User: The target is a hemerythrin-like domain-containing protein from Clostridia.

Target sequence: MRAEFDETLVTGNEMIDGQHKELIDKINKLLDSCEVGNDKLTAIKTLDYLADYTDFHFGEEEKLQESISYPGIEQHKKEHEKLRRVVEELHEMLEEQEGPTEAFVAQVQENVINWLYNHIKGFDRSVAEYKNMRGNSEIL

Starting nanobody: QLQLVESGGGLVQAGGSMRLSCAASGSIFYSFIGWHRQAPGKQRELVAAISPYGTSYDDSVKGRFTISRDNTKNTVYLQMNSLKVEDTAVYYCARVLSTSRGRAYWGQGTQVTVSS

Folding the sequences together gives this model.
């Protein structure tokens, strides 16, 4: 199973939407590295790229939230920490095993892909809605 | 199409209280809903906003106004206490989409008049 960026994931903020597409690409490359014939080092490298990009992306989202005084920023940061912990667990699994296992792949699918979809549709969309409401110049 | 209908406005003496309601024709559970007001000769301003993820208030109403919602009724409320003459305005509820256009759904408004 691979992640897909479709219109249900569009937040309306160009920077964030672009970063979500890149994040999805890195998740899929991690899953590609788990296919038969690949080795442990390929999965470790790919997970490192995902982890680095995740940190970058969360930092950009949090900066946006600070700039608009988003009222939900503390809860949003807690959600980001949940994924960081999942990534740490994925690193530990790869270090303990001779390459990625079915359990590793299942955790990526259940705890990274599903987390991301729910996070974007709820939390990230709410930030974009608030930004538009704060900056609303539309007059009836 | 989503429709928003405000009610609860009227005439009230300074220091009094009033509760406004914003009834939605569809689910607003995951949405930010805002209460805005437009006083005579002024631009429309955001007064309070609510979503599952947080609430916000304009500094001029903090401690006096409380926004809340009832998801089973698809309704958002604005409880206004310690009303001042400066709070006189037409009050609108709105949902503004996150999409690139920022399309907005506005109610027709309800007049609040605070007399001294």
């Amino acid at each position: 199973m691979r992640a897909e960026f479709d219109e249900t994931l569009v937040t309306g903020n160009e920077m964030i939407d672009g970063q979500h597409k890149e994040l999805i690409d890195k998740i899929n490359k991690l899953l590609d590295s788990c296919e038969v014939g690949n080795d442990k080092l390929t999965a470790i490298k790919t997970l490192d790229y995902l982890a680095d990009y995740t940190d970058f992306h969360f930092g950009e989202e949090e900066k946006l939230q600070e700039s608009i005084s988003y009222p939900g920023i503390e809860q949003h940061k807690k959600e980001h920490e949940k994924l960081r912990r999942v990534v740490e667990e994925l690193h530990e699994m790869l270090e303990e095993q001779e390459g990625p296992t079915e359990a590793f792949v299942a955790q990526v699918q259940e705890n990274v892909i599903n987390w991301l979809y729910n996070h974007i549709k709820g939390f990230d969309r709410s930030v974009a809605e608030y930004k538009n409401m704060r900056g609303n110049s539309e007059i009836l | 199409q989503l429709q928003l209908v405000e009610s609860g406005g009227g005439l009230v003496q300074a220091g009094g209280s009033m509760r406004l309601s914003c009834a939605a024709s569809g689910s607003i559970f995951y949405s930010f809903i805002g209460w805005h007001r437009q006083a005579p000769g002024k631009q429309r301003e955001l007064v309070a906003a609510i979503s599952p993820y947080g609430t916000s208030y304009d500094d001029s109403v903090k401690g006096r106004f409380t926004i809340s919602r009832d998801n089973t009724k698809n309704t958002v409320y604005l409880q206004m206490n310690s009303l001042k003459v400066e709070d006189t305005a037409v009050y609108y509820c709105a949902r503004v989409l996150s999409t690139s256009r920022g399309r907005a759904y506005w109610g027709q408004g309800t007049q609040v008049t605070v007399s001294s």

Expert: All structures and effects described here are computational predictions, judged at the binding interface rather than measured.

User: What do Phe32Trp, Gly34Ile and Tyr53His do to the nanobody?

Expert: This mutant scores far below the starting design, which remains the reference. Originally, Phe32 in CDR1 lies against target Tyr70, Pro71, Ser126 and Tyr130, Tyr53 in CDR2 meets target Gly122, Phe123 and Ser126, and Gly34 grazes target Met133. The mutant cannot be placed reliably, so its contacts are unknown.

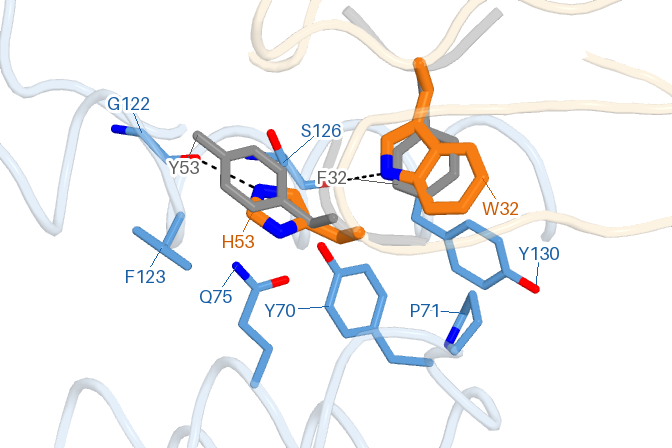
Phe32Trp and Tyr53His near target Tyr70, Phe123 and Tyr130, with old side chains gray, new ones orange and target residues blue. Dashes in these pictures mark polar contacts in a single prediction; some don't hold up in repeat predictions, and the text doesn't count them.

User: What about Ser31Arg, Pro52Tyr and Gly54Met?

Expert: Predicted binding is much weaker. The original small residues brush target Glu129, Gln75 and Pro71, respectively. Their bulky replacements may not fit, though there is no dependable complex to confirm that.

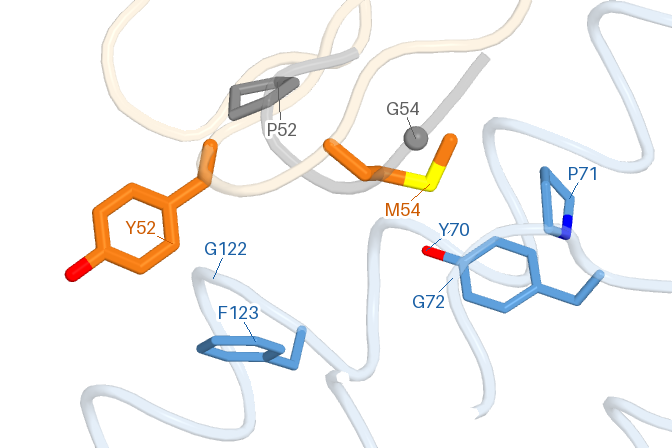
Gly54Met and Pro52Tyr near target Tyr70, Pro71 and Phe123.

User: And Ser31Gly, Ser56Asn and Ser98Phe?

Expert: They are predicted to be very damaging, leaving no clear binding orientation. In the reference, Ser56 hydrogen-bonds to target Tyr130, while Ser98 in CDR3 bonds to the backbone of target Thr11. Phenylalanine lacks the hydroxyl for that bond, which may contribute.

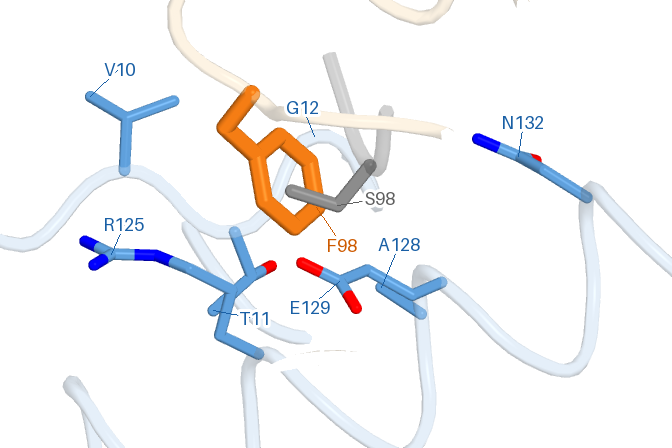
Ser98Phe overlaid on the earlier design's pose, near target Thr11, Ala128 and Glu129.

User: How do Thr99Gly, Ser100Pro and Gly102Pro in CDR3 fare?

Expert: The mutant ranks higher and becomes the reference. These positions previously made little contact. Now Gly99 forms a backbone-to-backbone hydrogen bond with target Thr11, Pro100 rests on target Glu7 and Val10, and Pro102 meets target Ile139. Binder Arg101 gains a salt bridge to target Glu7, although framework Arg44 leaves target Leu140. Glycine may permit a turn that the prolines stiffen, but their contributions cannot be separated.

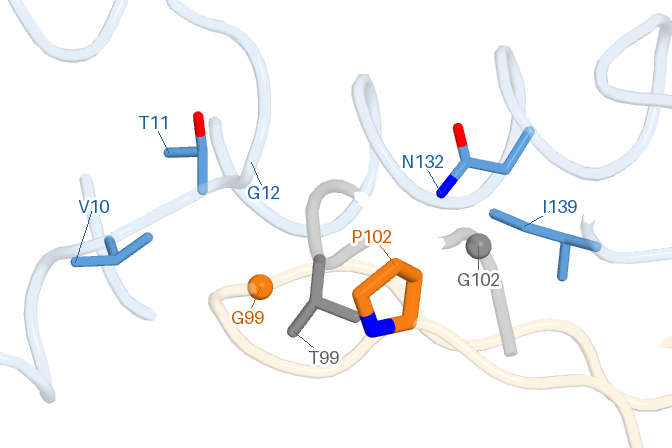
Thr99Gly and Gly102Pro near target Thr11, Asn132 and Ile139.

User: What happens with Phe32Val, Ser51Ala and Thr55Ala?

Expert: They are predicted to be advantageous and are carried forward. Val32 gives up target Tyr70 and Pro71 but sits against Ser126, Glu129 and Tyr130. Ala51 reaches target Tyr70, where serine had no lasting contact, and position 55 stays peripheral. Binder Tyr30 and Pro52 both engage target Ser126, suggesting that a smaller residue 32 lets its neighbors settle in.

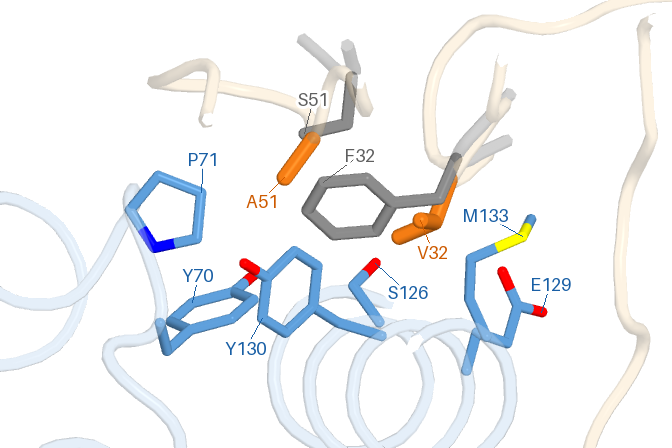
Phe32Val and Ser51Ala near target Tyr70, Ser126 and Tyr130.

User: How about Ala55Phe with Gly99Tyr?

Expert: This pair scores below the reference. Phe55, like alanine, only skims target Pro71. Tyr99 touches target Glu7 but loses the backbone bond to Thr11, and binder Val32 loses its bond to target Glu129. The new ring contact apparently does not compensate.

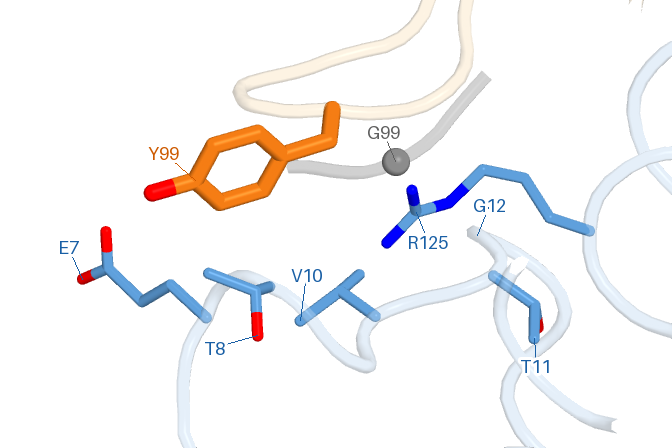
Gly99Tyr near target Glu7, Val10 and Thr11.

User: What do Ile33Leu and Ala104Leu do?

Expert: They are predicted to be harmful. Position 33 remains marginal, while Leu104 meets target Met133 in place of alanine's partners, Ile139 and Leu140. Binder Trp106 also leaves target Leu140, and Gly99 loses its bond to target Thr11, so the larger side chain may displace CDR3.

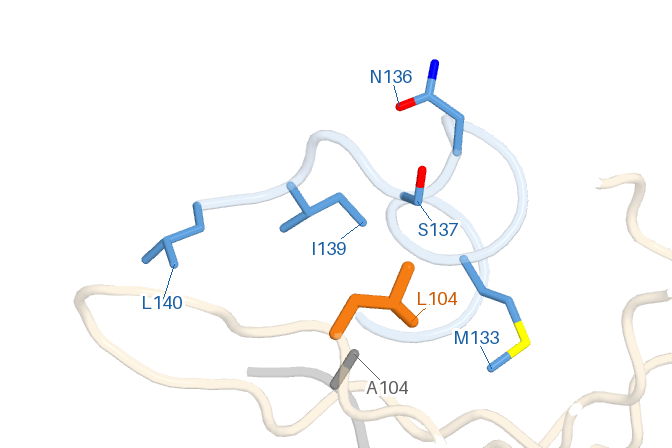
Ala104Leu near target Met133, Ile139 and Leu140.

User: And Phe29Asp with Tyr53Gly?

Expert: Predicted binding is stronger, making this the new reference. Neither residue at 29 holds a contact, and Gly53 largely gives up tyrosine's packing against target Gln75 and Phe123. However, binder Pro52 now reaches target Phe123, and Ser98 bonds to the backbone of target Arg125. Removing the ring may let CDR2 sit better, but the contacts explain the gain only partly.

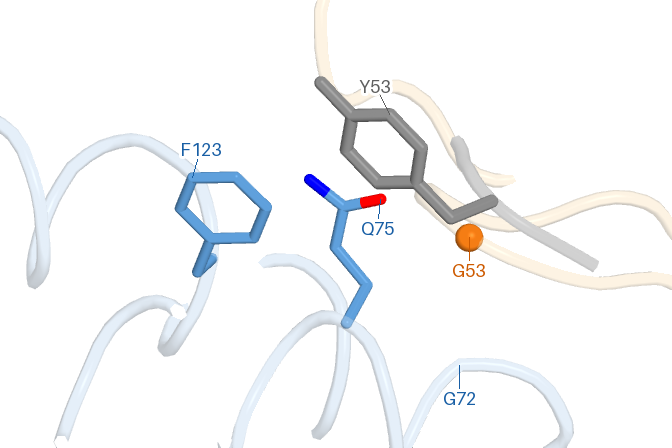
Tyr53Gly near target Gly72, Gln75 and Phe123.

User: What about Val32Tyr, Gly99Trp and Arg103Trp?

Expert: The mutant ranks far lower, with no trustworthy placement. In the reference, Val32 nestles against the target helix from Ser126 to Met133, Gly99 bonds to target Thr11, and Arg103 hardly reaches target Ile139. Three large aromatics may crowd the interface.

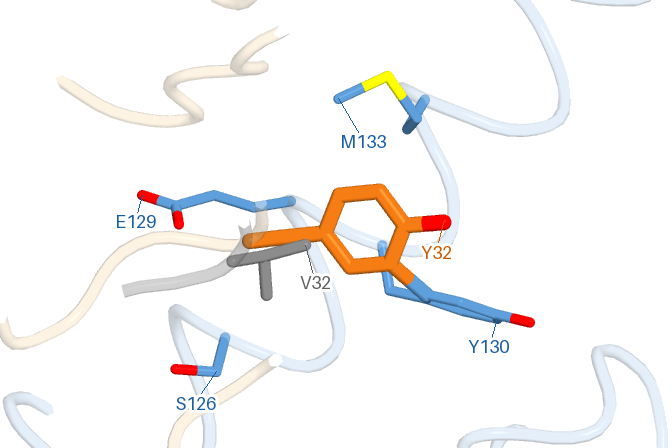
Val32Tyr near target Ser126, Glu129, Tyr130 and Met133.

User: How do Tyr30His and Ser31Phe compare?

Expert: They are predicted to be tolerated, scoring about level, and the reference stays. His30 keeps tyrosine's contacts with target Gly122 and Phe123 and its backbone bond to Ser126, so either ring seems to serve. Phe31, like serine, only grazes target Glu129. Binder Arg95 gains a salt bridge to that glutamate, without net benefit.

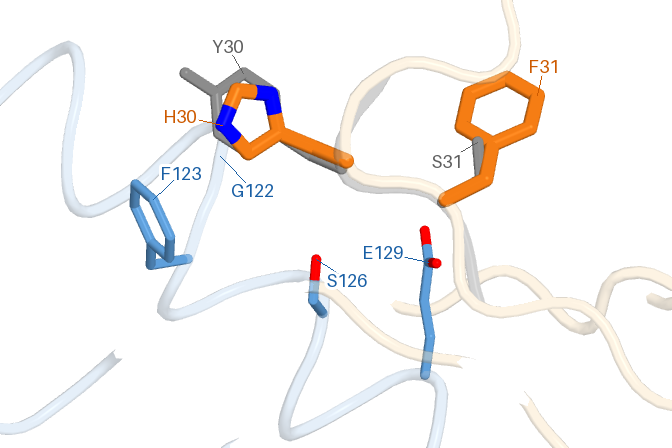
Tyr30His and Ser31Phe near target Gly122, Phe123, Ser126 and Glu129.

User: What happens with Ala55Ser, Gly99Leu and Arg101Lys?

Expert: Predicted binding is essentially unchanged, so the reference stands. Leu99 trades the backbone bond to target Thr11 for packing against Thr8, Val10 and Arg125. Lys101 loses the salt bridge to target Glu7, and Ser55 stays peripheral. The added packing may offset the lost polar contacts.

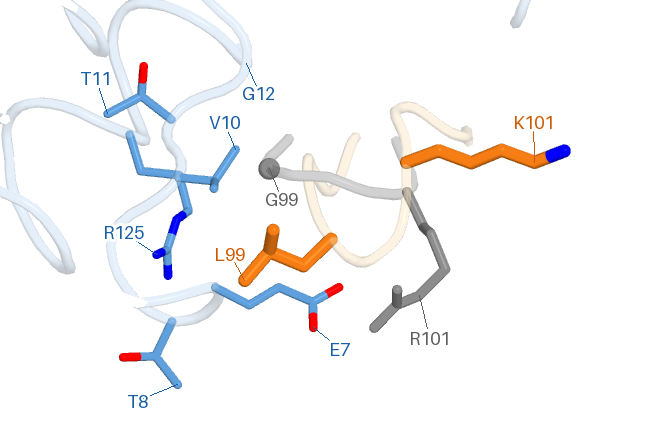
Gly99Leu and Arg101Lys near target Glu7, Val10, Thr11 and Arg125.

User: And Pro52Leu, Leu97Asn and Ser98Gln?

Expert: This mutant ranks lower. Leu52 adds backbone bonds to target Tyr70 and Ser126, and Asn97 adds one to target Asn132. But Gln98 loses serine's bonds to target Thr11, Arg125 and Glu129, perhaps because it is too long for that geometry. Binder Tyr30 also loses its bond to target Ser126, and binder Arg101 its salt bridge.

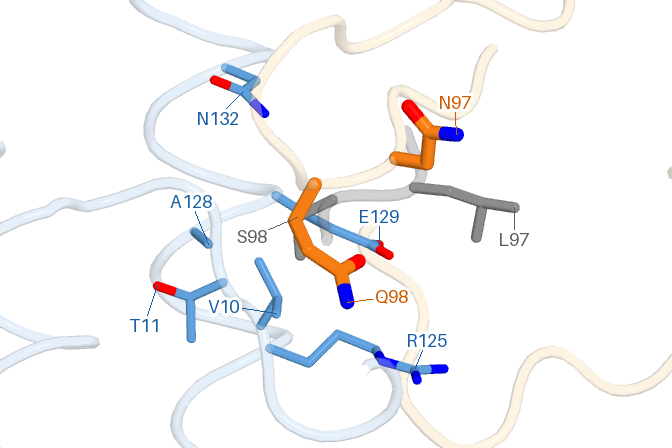
Ser98Gln and Leu97Asn near target Thr11, Arg125 and Asn132.

User: What do Ala51Ile and Leu97Lys do?

Expert: Predicted binding is weaker. Ile51 keeps alanine's contact with target Tyr70 and adds Pro71 and Tyr130, while Lys97, like leucine, scarcely meets target Glu129. Binder Val32 loses its backbone bond to that glutamate, so extra bulk at 51 may nudge CDR1 aside.

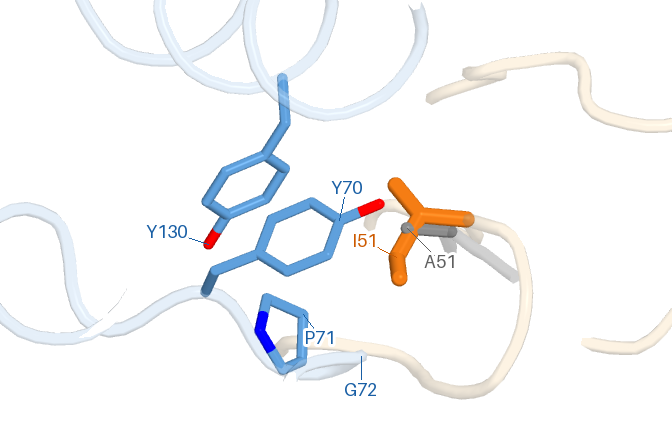
Ala51Ile near target Tyr70, Pro71 and Tyr130.

User: How about Val32Ile, Gly54Thr and Val96Tyr?

Expert: Together they score far below the reference and yield no reliable complex. Both original valines lean on target Met133, and Gly54 lightly touches target Pro71 and Gly72. Every mutation adds bulk, so crowding is plausible, but none can be singled out.

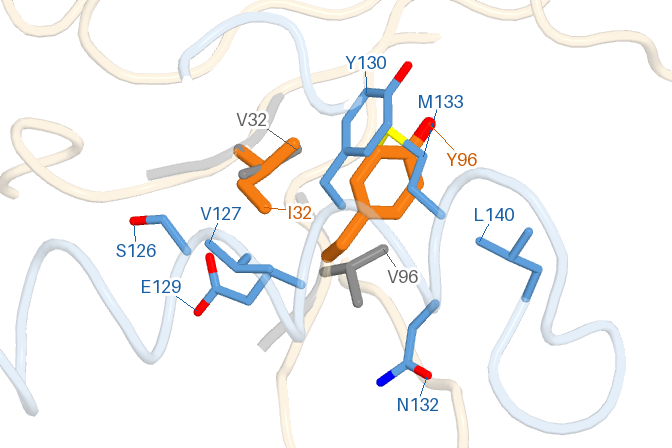
Val32Ile and Val96Tyr overlaid on the earlier design's pose, near target Glu129, Tyr130 and Met133.

User: And Leu97Ile with Pro100Tyr?

Expert: They are predicted to be harmless, ranking about the same, and are not kept. Position 97 stays marginal, and Tyr100 covers target Glu7 and Val10 as proline does. Binder Val96 gains target Ile139, while binder Ser98 loses two hydrogen bonds and Arg101 its salt bridge. The contacts do not explain why those losses cost so little.

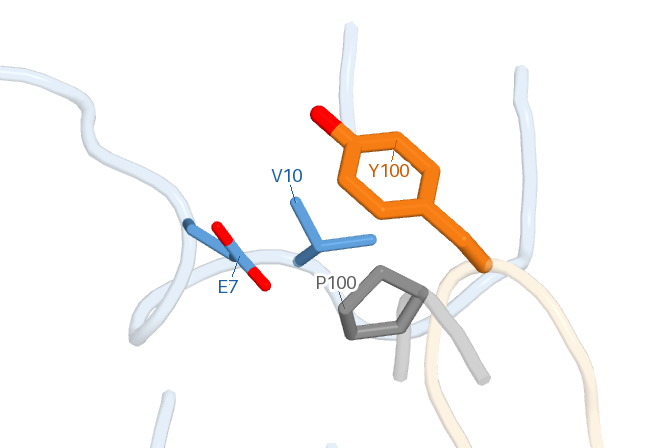
Pro100Tyr near target Glu7 and Val10.

User: Which design ranks highest overall?

Expert: It is the one carrying Phe29Asp, Phe32Val, Ser51Ala, Tyr53Gly, Thr55Ala, Thr99Gly, Ser100Pro and Gly102Pro, which scores far above the start and has a confidently predicted interface.

Final sequence: QLQLVESGGGLVQAGGSMRLSCAASGSIDYSVIGWHRQAPGKQRELVAAIAPGGASYDDSVKGRFTISRDNTKNTVYLQMNSLKVEDTAVYYCARVLSGPRPRAYWGQGTQVTVSS

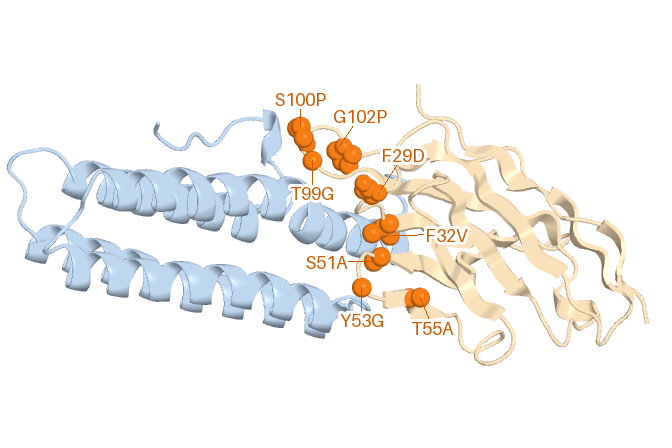
The whole final complex, with the target pale blue, the binder pale orange and side chains that differ from the start as orange spheres.

User: What does this target want from a binder?

Expert: The predictions favor compact side chains against the target helix spanning Gly122 to Met133 and nearby Tyr70. Binder Val32, Ala51, Pro52 and Val96 supply that packing, with glycine at 53, a ring at 30 and a hydrogen bond from Ser56 to target Tyr130.

In CDR3, they favor a short hydrogen-bonding serine at 98, glycine at 99 beside target Thr11, prolines at 100 and 102, and Arg101 opposite target Glu7. Binder Pro102, Ala104 and Trp106 cover the hydrophobic target pair Ile139 and Leu140. His30, Leu99 and Tyr100 are tolerated in the binder, so there is some latitude.

They disfavor combinations that enlarge binder Val32, Ala51, Pro52, Gly54, Val96, Ser98 or Ala104, or put an aromatic at 99. Because every mutant changes several residues, each single-position preference remains an inference.